Designing a minibinder against a nuclear transport factor 2 family protein

The target is a nuclear transport factor 2 family protein from Methanocorpusculaceae, and the sequence used may be a single domain of it. Its binding site spans several strands and their neighbouring loops, mixing aromatic, aliphatic and charged side chains. The binder has 73 residues and meets this site mostly with its own strands.

Target sequence: MMKPPVQSEEEISKTLLSLLDAYETADIVGIQRYMSRDVDIHVHELNLRGCAAFFKIYHPEKITLSDFSVKTLGDVGWGYGTITRKNSVMHFSTVFKKKRNHEWKMVHLHLSDACL

Starting binder sequence: FENDEVLSFSENRFIDDDGDRIVIKLYPLKGPIPYRVEVYLRGNRYVITMRRIPGTNEYETSMIIEPASEEEQ

Modelled complex:
Amino acid sequence: MMKPPVQSEEEISKTLLSLLDAYETADIVGIQRYMSRDVDIHVHELNLRGCAAFFKIYHPEKITLSDFSVKTLGDVGWGYGTITRKNSVMHFSTVFKKKRNHEWKMVHLHLSDACL
Amino acid sequence: FENDEVLSFSENRFIDDDGDRIVIKLYPLKGPIPYRVEVYLRGNRYVITMRRIPGTNEYETSMIIEPASEEEQ
Repeated sequence: MMKPPVQSEEEISKTLLSLLDAYETADIVGIQRYMSRDVDIHVHELNLRGCAAFFKIYHPEKITLSDFSVKTLGDVGWGYGTITRKNSVMHFSTVFKKKRNHEWKMVHLHLSDACL
Repeated sequence: FENDEVLSFSENRFIDDDGDRIVIKLYPLKGPIPYRVEVYLRGNRYVITMRRIPGTNEYETSMIIEPASEEEQ
């Protein structure tokens, strides 16, 4: 049965919050549950391909999600928003793919510095 | 679009944990987020565009889906 777009958007938002919680608590299994093994991460001009590259520079820290807007269509969700880490604010965009078990998984992340 | 597409175009092709072939094409703009993102998944092409609303830091976004064609790589 096809879910309405609002319910799918809520599912992606919960998935992102779960991923950020796993990130904060060094829950590597949790990160891998919500992030594709081959995730495409673009930070400024740096392009990281895959969780292995991400984990080489990873350290746990609190990341607060503020504005997040997401749309879904079919098996893809796209969104953008703002996160805060310490005194740093970053603007992001992200793509989620719906897995065959109907859970969402991040496949793309773009991060840049934001001005406040 | 021509110079920004050439300078900032990127493409990532992979098979994710589910065995799905995915292609993600990015058309970054000057500024913090991509103007256009294309996702090829399960025989479909998703085209995501993002346009800054003039005079603000807010963005209009759209997403369309169409059947993938010979561009599915």

Every structure and outcome here is computed, and none is measured. Each mutant makes two replacements in the working design, meaning the best binder so far. Replaced residues always belong to the binder, and the partners they touch belong to the target.

The first mutant changes arginine 42 to phenylalanine and isoleucine 65 to valine. Arg42, in a loop, forms a salt bridge with the target's Asp75 and a hydrogen bond to the Lys98 backbone, but lies near the positive Lys97 and Arg100. Ile65 rests on Leu73. What happens to binding? It is predicted to be essentially unaltered, so the starting design stays. Phe42 packs against Asp75, and Val65 still reaches Leu73. Relief from charge repulsion may offset the lost polar bonds.

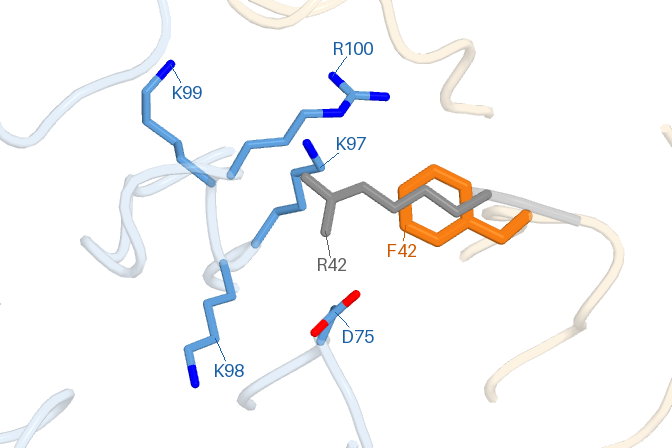
Arginine 42 to phenylalanine, with the old side chain gray, the new one orange, and target residues including Asp75, Lys97 and Arg100 blue. These views use one predicted model apiece and draw its polar contacts as dashes; the text follows the consensus of the predictions, so the two can differ.

Now change asparagine 12 to glutamine and isoleucine 33 to glutamate. Asn12, on the first strand, lies against the target's Asp40 and hydrogen-bonds to Arg49, while Ile33 only grazes Phe92 and Ser93. Is this mutant predicted to bind more strongly? No, it appears comparable. The longer amide keeps the bond to Arg49, and Glu33 finds no lasting partner, so little of substance seems to change.

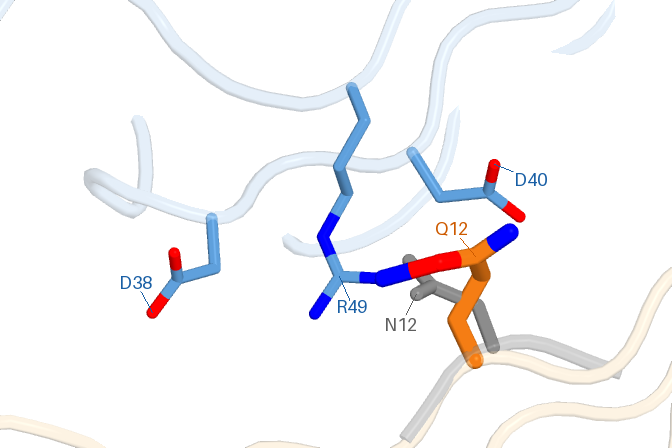
Asparagine 12 to glutamine, beside the target's Asp38, Asp40 and Arg49.

Take isoleucine 15 to leucine and isoleucine 33 to tryptophan. Both start at the margins, Ile15 by the target's Arg37 and Asp38, and loop residue Ile33 by Phe92 and Ser93. Is the binder rendered less effective? No, it is modelled as about equally effective. Leu15 stays marginal, while Trp33 spreads over Tyr80, Gly81, His91 and Phe92. The contacts do not explain why this extra packing brings no gain.

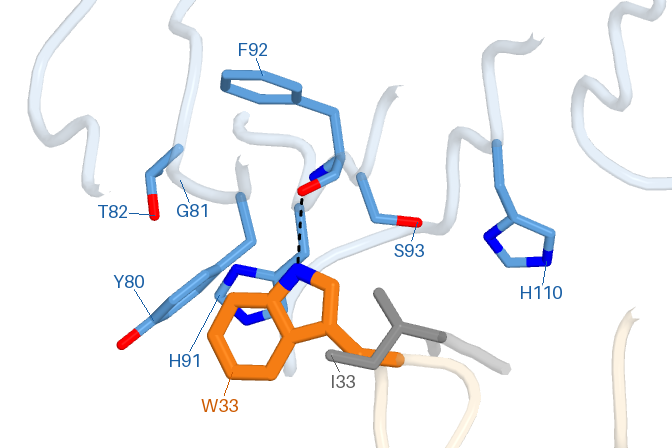
Isoleucine 33 to tryptophan, with the target's Tyr80, Gly81, His91 and Phe92.

Consider asparagine 12 to aspartate and aspartate 17 to lysine. Asn12 touches the target's Asp40 and Arg49, and loop residue Asp17 pairs with Lys105. How does affinity respond? Predicted affinity decreases, and the mutant is dropped. Asp12 trades its bond to Arg49 for one to His42 and sits close to the negative Asp40. Lys17 gives up the salt bridge, lying against Arg37 and making a backbone bond to Asp38. Either replacement could cost something by bringing like charges together.

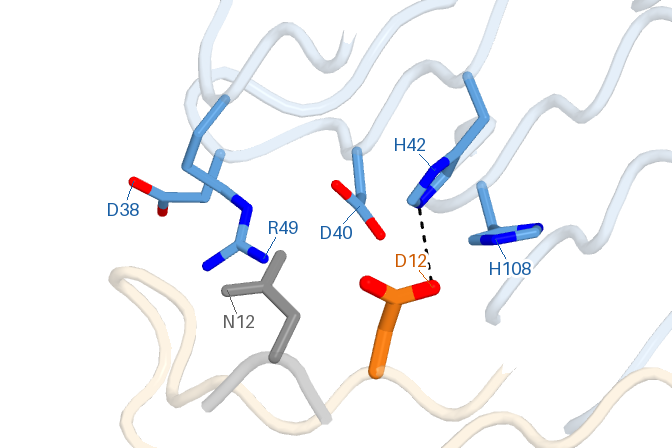
Asparagine 12 to aspartate, among the target's Asp40, His42 and Arg49.

Next come glutamate 11 to aspartate and aspartate 16 to glutamine, both on the first strand. Glu11 brushes the target's Arg49, and Asp16 forms a salt bridge with Lys97. Does the pair help, hurt or do neither? The prediction is neutral. Asp11 has no stable contact, and Gln16 exchanges the salt bridge for a backbone bond to Asp38. The strand appears to resettle, with the binder's Arg13 now reaching the target's Asp40 and His42, which may compensate.

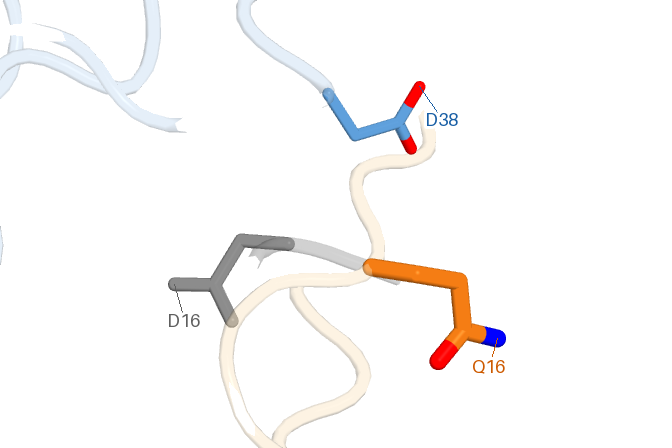
Aspartate 16 to glutamine near the target's Asp38, with the old binder laid onto the new pose.

Try glutamate 11 to methionine and leucine 41 to phenylalanine. Glu11 is barely in reach of the target's Arg49, and Leu41, on the third strand, leans on Lys97. Would you say the binder attaches better? No, it is predicted to attach less well. Met11 holds no partner, and Phe41 touches both Asp75 and Lys97. The binder's Arg42 and Tyr46 lose their hydrogen bonds to the target backbone, which may contribute.

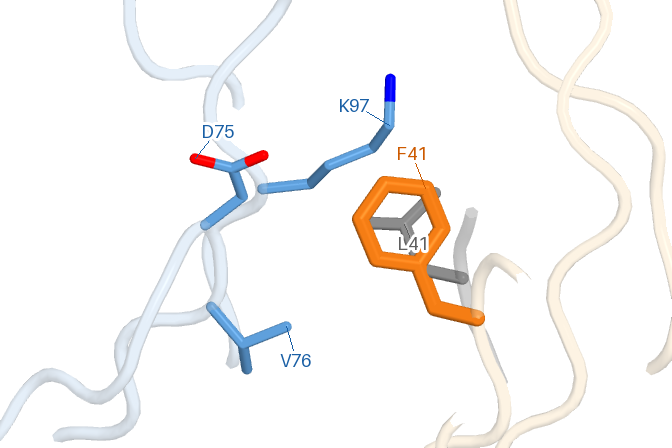
Leucine 41 to phenylalanine, with the target's Asp75, Val76 and Lys97.

Another mutant changes glutamate 11 to glutamine and methionine 63 to glutamine. Glu11 skims the target's Arg49, while Met63, on the fifth strand, lies on Thr72 and Leu73. What is the effect on binding? In the model, binding suffers. Gln11 makes no lasting contact, Gln63 sits against Leu73 and Trp78, and the same two hydrogen bonds to the target backbone disappear. A polar amide probably suits this greasy patch poorly, though losing the charge of Glu11 could also matter.

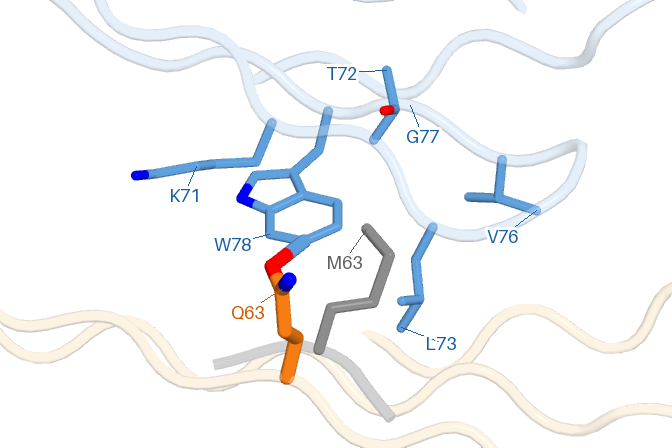
Methionine 63 to glutamine, by the target's Thr72, Leu73 and Trp78.

Now take aspartate 16 to asparagine and tyrosine 59 to serine. Asp16 pairs with the target's Lys97, and Tyr59, on the fifth strand, lightly touches Tyr80. Is stronger binding predicted? No, it appears far weaker, and no reliable pose emerges from which to read contacts. Because glutamine at position 16 is tolerated, suspicion falls on removing the Tyr59 ring, which might support the binder's own sheet. Neither replacement is tested alone, however.

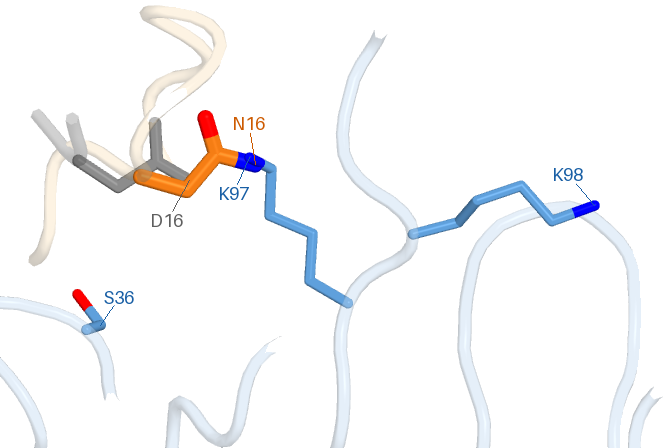
Aspartate 16 to asparagine near the target's Ser36, Lys97 and Lys98, with the mutant laid onto the earlier design's pose.

Consider methionine 63 to phenylalanine and isoleucine 65 to lysine. Both lie on the target's Leu73, and Met63 also meets Thr72. Does this make the binder less effective? No, it is predicted to be more effective, and this mutant becomes the working design. Phe63 covers Lys71, Thr72, Leu73, Val76 and Trp78, while Lys65 keeps the Leu73 contact. Elsewhere, the binder's Asp17 leaves the target's Lys105 and joins Asp18 in pairing with Lys99. Fuller hydrophobic coverage is a plausible reason, but the two replacements share the credit.

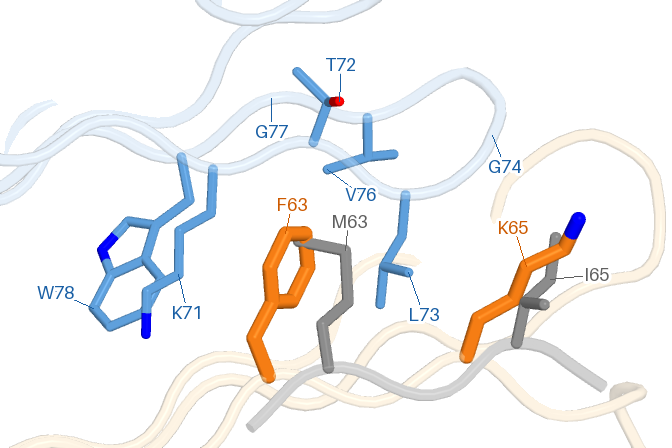
Methionine 63 to phenylalanine and isoleucine 65 to lysine, along the target's Lys71, Thr72, Leu73, Val76 and Trp78.

With Phe63 and Lys65 in place, change isoleucine 24 to leucine and threonine 61 to valine. Ile24, on the second strand, packs against the target's Val107 and His108, and Thr61 against Trp78 and Tyr80. Where does affinity go? Computed affinity falls. Leu24 only skims its partners, and Val61 keeps Trp78 but loses Tyr80. Both replacements are conservative, yet each seems to loosen the local fit.

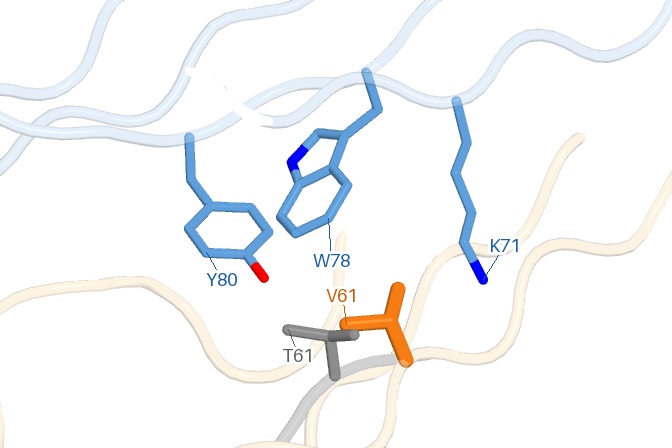
Threonine 61 to valine, with the target's Lys71, Trp78 and Tyr80.

Next are leucine 26 to tyrosine and threonine 49 to tyrosine. Leu26 sits against the target's His42, His108 and His110, and Thr49 just reaches Trp78. Helpful, harmful or neutral? Neutral, by prediction, so neither is kept. Tyr26 retains the histidine contacts and adds a hydrogen bond to His110, while Tyr49 stays peripheral. The new bond may do little more than replace one to water.

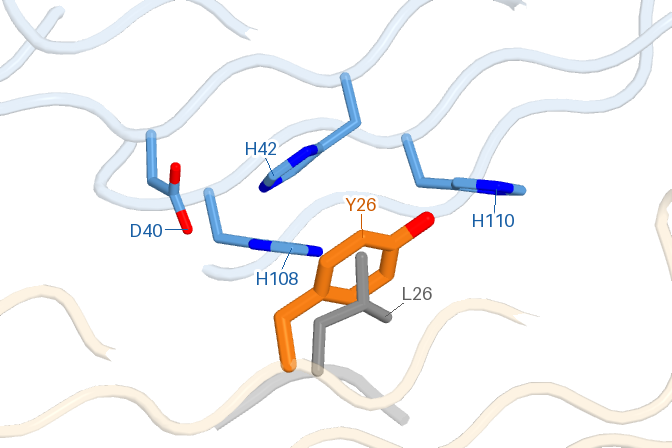
Leucine 26 to tyrosine, among the target's His42, His108 and His110.

Try glycine 19 to aspartate and methionine 50 to histidine. Gly19 has no regular partner, and Met50, on the fourth strand, lies across the target's Trp78 and Tyr80. Do you expect better attachment? The model has it attaching less well. Asp19 also finds no partner, and His50 touches the same rings, while the binder's first strand loses bonds to the target's Asp38 and Arg49. A rigid, polar histidine may fit less well than methionine, or losing glycine may strain the binder's backbone.

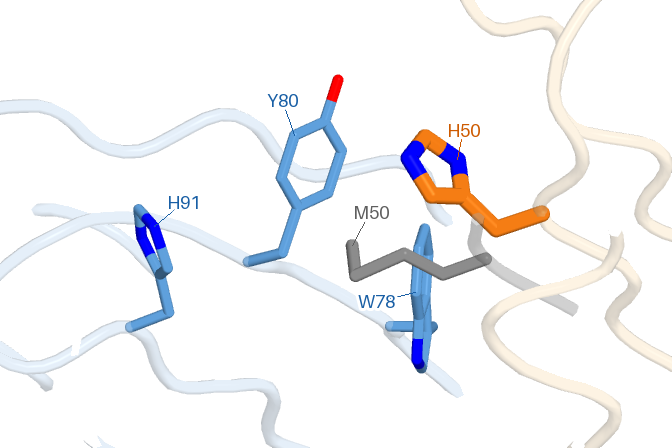
Methionine 50 to histidine, beside the target's Trp78, Tyr80 and His91.

Now change tyrosine 46 to isoleucine and threonine 61 to isoleucine. Tyr46, on the fourth strand, packs against the target's Leu73 and Val76 and hydrogen-bonds to the Asp75 backbone. Thr61 rests on Trp78 and Tyr80. How does binding fare? It is predicted to suffer greatly. Ile46 keeps only Val76, having neither the reach nor the hydroxyl of tyrosine. Ile61 adds a contact with Lys71 but, like valine there, removes a hydroxyl. Either loss could be responsible.

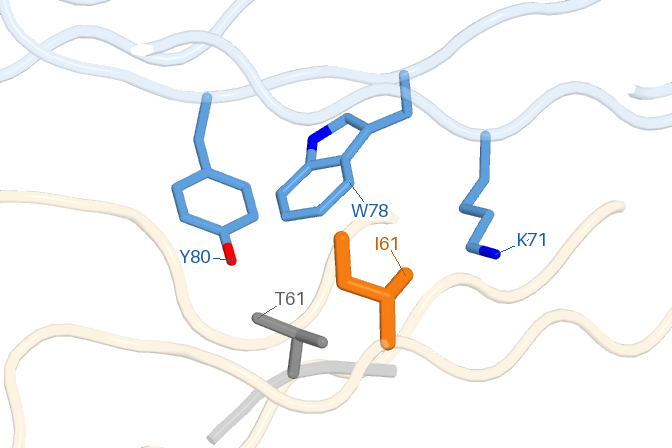
Threonine 61 to isoleucine, against the target's Lys71, Trp78 and Tyr80.

Take leucine 41 to phenylalanine again, this time with glutamate 60 to isoleucine. Leu41 now touches the target's Asp75 and Lys97, and Glu60 has no steady partner. Is the mutant predicted to bind more tightly? No, it looks comparable. Phe41 makes the same contacts as leucine, and Ile60 stays out of the interface. The earlier decline with Phe41 may therefore reflect its companion, Met11, or the different working design.

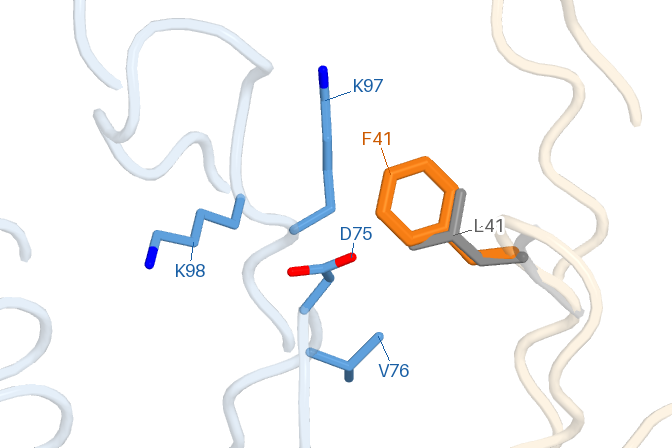
Leucine 41 to phenylalanine, near the target's Asp75, Val76, Lys97 and Lys98.

Consider aspartate 17 to leucine and leucine 29 to phenylalanine. Asp17 forms a salt bridge with the target's Lys99, and Leu29 grazes His110. Does the binder become less effective? No, it is computed to be about as effective. Leu17 settles against Ser36, Lys97 and Lys105, and Phe29 holds no contact. This packing, with a new salt bridge from the binder's Arg13 to the target's Asp40, may make up for the lost charge pair.

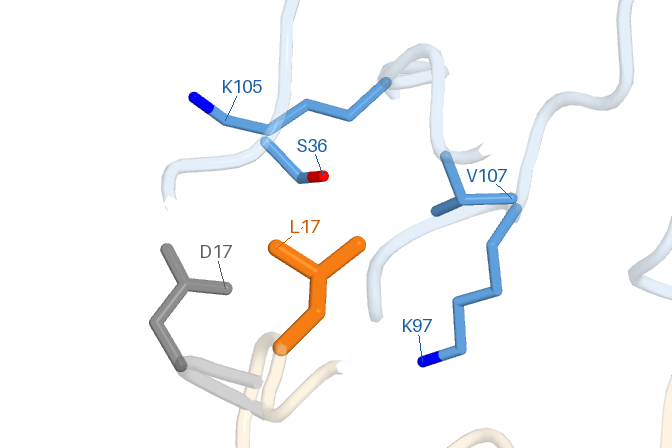
Aspartate 17 to leucine near the target's Ser36, Lys97 and Lys105, with the old binder laid onto the new pose.

Another mutant changes isoleucine 24 to glutamine and leucine 26 to threonine. Ile24 meets the target's Val107 and His108, and Leu26 meets His42, His108 and His110. What becomes of affinity? There is no discernible predicted effect. Gln24 lies on Val107 and hydrogen-bonds to its backbone, while Thr26 keeps His42 and His108. This histidine-rich area seems to accept polar side chains, perhaps because a hydrogen bond can stand in for some packing.

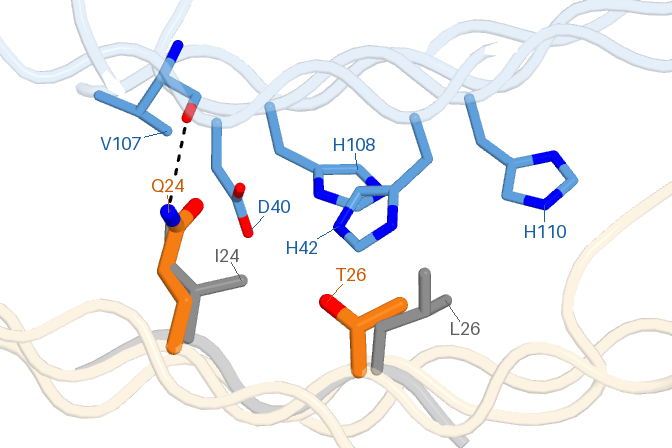
Isoleucine 24 to glutamine and leucine 26 to threonine, with the target's His42, Val107, His108 and His110.

Try threonine 61 to tryptophan and phenylalanine 63 to valine. Thr61 touches the target's Trp78 and Tyr80, and Phe63 spans Lys71, Thr72, Leu73, Val76 and Trp78. Does this exchange of bulk help, hurt or leave things level? It hurts badly in the prediction. Trp61 adds Lys71 to its contacts, but Val63 keeps only Leu73 and Trp78. Valine is probably too short to cover the patch, and tryptophan may crowd a place suited to threonine.

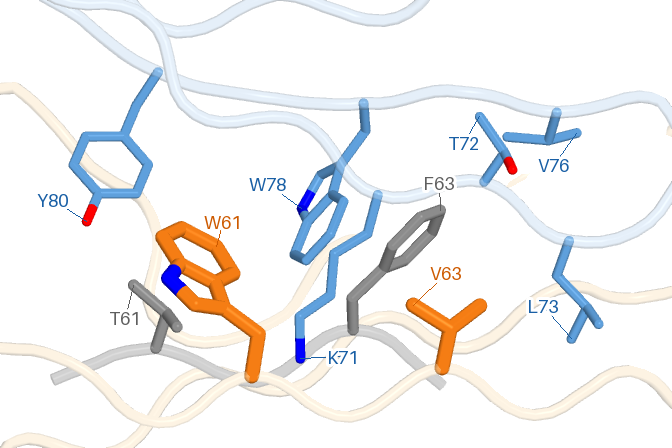
Threonine 61 to tryptophan and phenylalanine 63 to valine, facing the target's Lys71, Leu73, Trp78 and Tyr80.

Next come aspartate 20 to leucine and arginine 52 to alanine. Asp20, on the second strand, forms a salt bridge with the target's Lys97, and Arg52 brushes Ala114, Cys115 and Leu116. Would you say the binder attaches better than before? No, it is predicted to attach far less well, with no trustworthy pose. Removing an acid from beside the target's cluster of positive charges is a likely cause, although a role for Arg52 cannot be excluded.

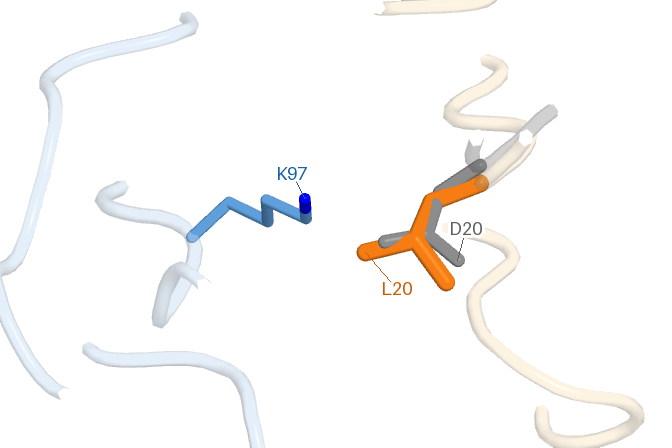
Aspartate 20 to leucine by the target's Lys97, with the mutant laid onto the earlier design's pose.

Now change proline 28 to arginine and phenylalanine 63 to leucine. Pro28, on the second strand, has no stable partner, while Phe63 covers the target's Lys71, Thr72, Leu73, Val76 and Trp78. What is the effect on binding? Predicted binding improves, and this mutant becomes the working design. Arg28 lightly touches His110 and Leu116. Leu63 keeps every partner but Val76, which the binder's Val39 now contacts. Leucine may cover the patch with less crowding, or removing proline may relax the strand. The two effects cannot be separated.

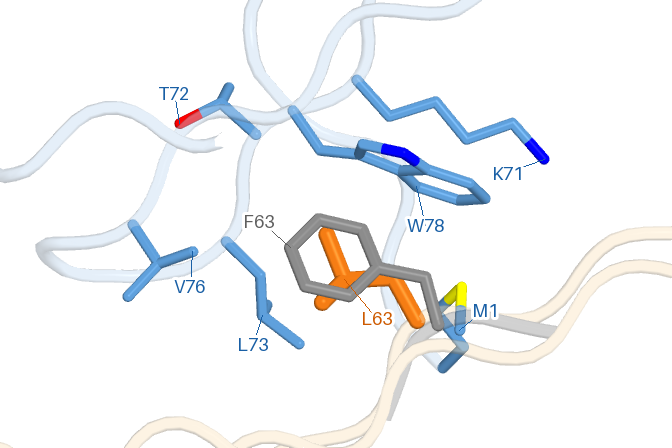
Phenylalanine 63 to leucine, with the target's Lys71, Thr72, Leu73, Val76 and Trp78.

This is the best design overall, carrying Arg28, Leu63 and Lys65. It is predicted to bind far better than the starting design, and its interface is modelled with confidence.

Final binder sequence: FENDEVLSFSENRFIDDDGDRIVIKLYRLKGPIPYRVEVYLRGNRYVITMRRIPGTNEYETSLIKEPASEEEQ

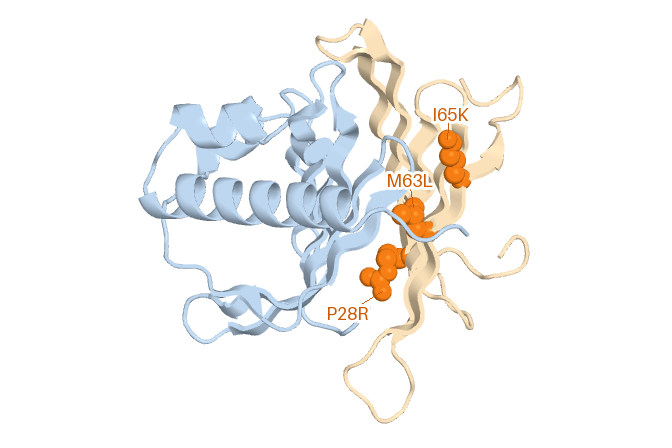
The whole final complex, with the target pale blue, the binder pale orange and the side chains that differ from the start as orange spheres.

The predictions favor a binder that covers the target's hydrophobic stretch of Leu73, Val76, Trp78 and Tyr80. At binder position 63 they favor a sizeable nonpolar side chain, leucine or phenylalanine, over glutamine or valine. Around it, they favor keeping Tyr46 for its packing and its bond to the target backbone, flexible Met50 on the aromatic rings, Tyr59, and the small, polar Thr61. Every mutant altering one of these four fares worse, though always with a second replacement present.

Opposite the target's Lys97, Lys99 and Arg100, the predictions favor acidic residues, with the binder's Asp18 and Asp20 retained. Positions 16 and 17 can lose their charge in some combinations. A neutral amide suits binder position 12 beside the target's Asp40 and Arg49, while positions 24 and 26 accept some polar as well as nonpolar side chains. The models argue against introducing like charges at positions 12 and 17, and against expecting a gain merely from added bulk at positions 26, 33 or 41.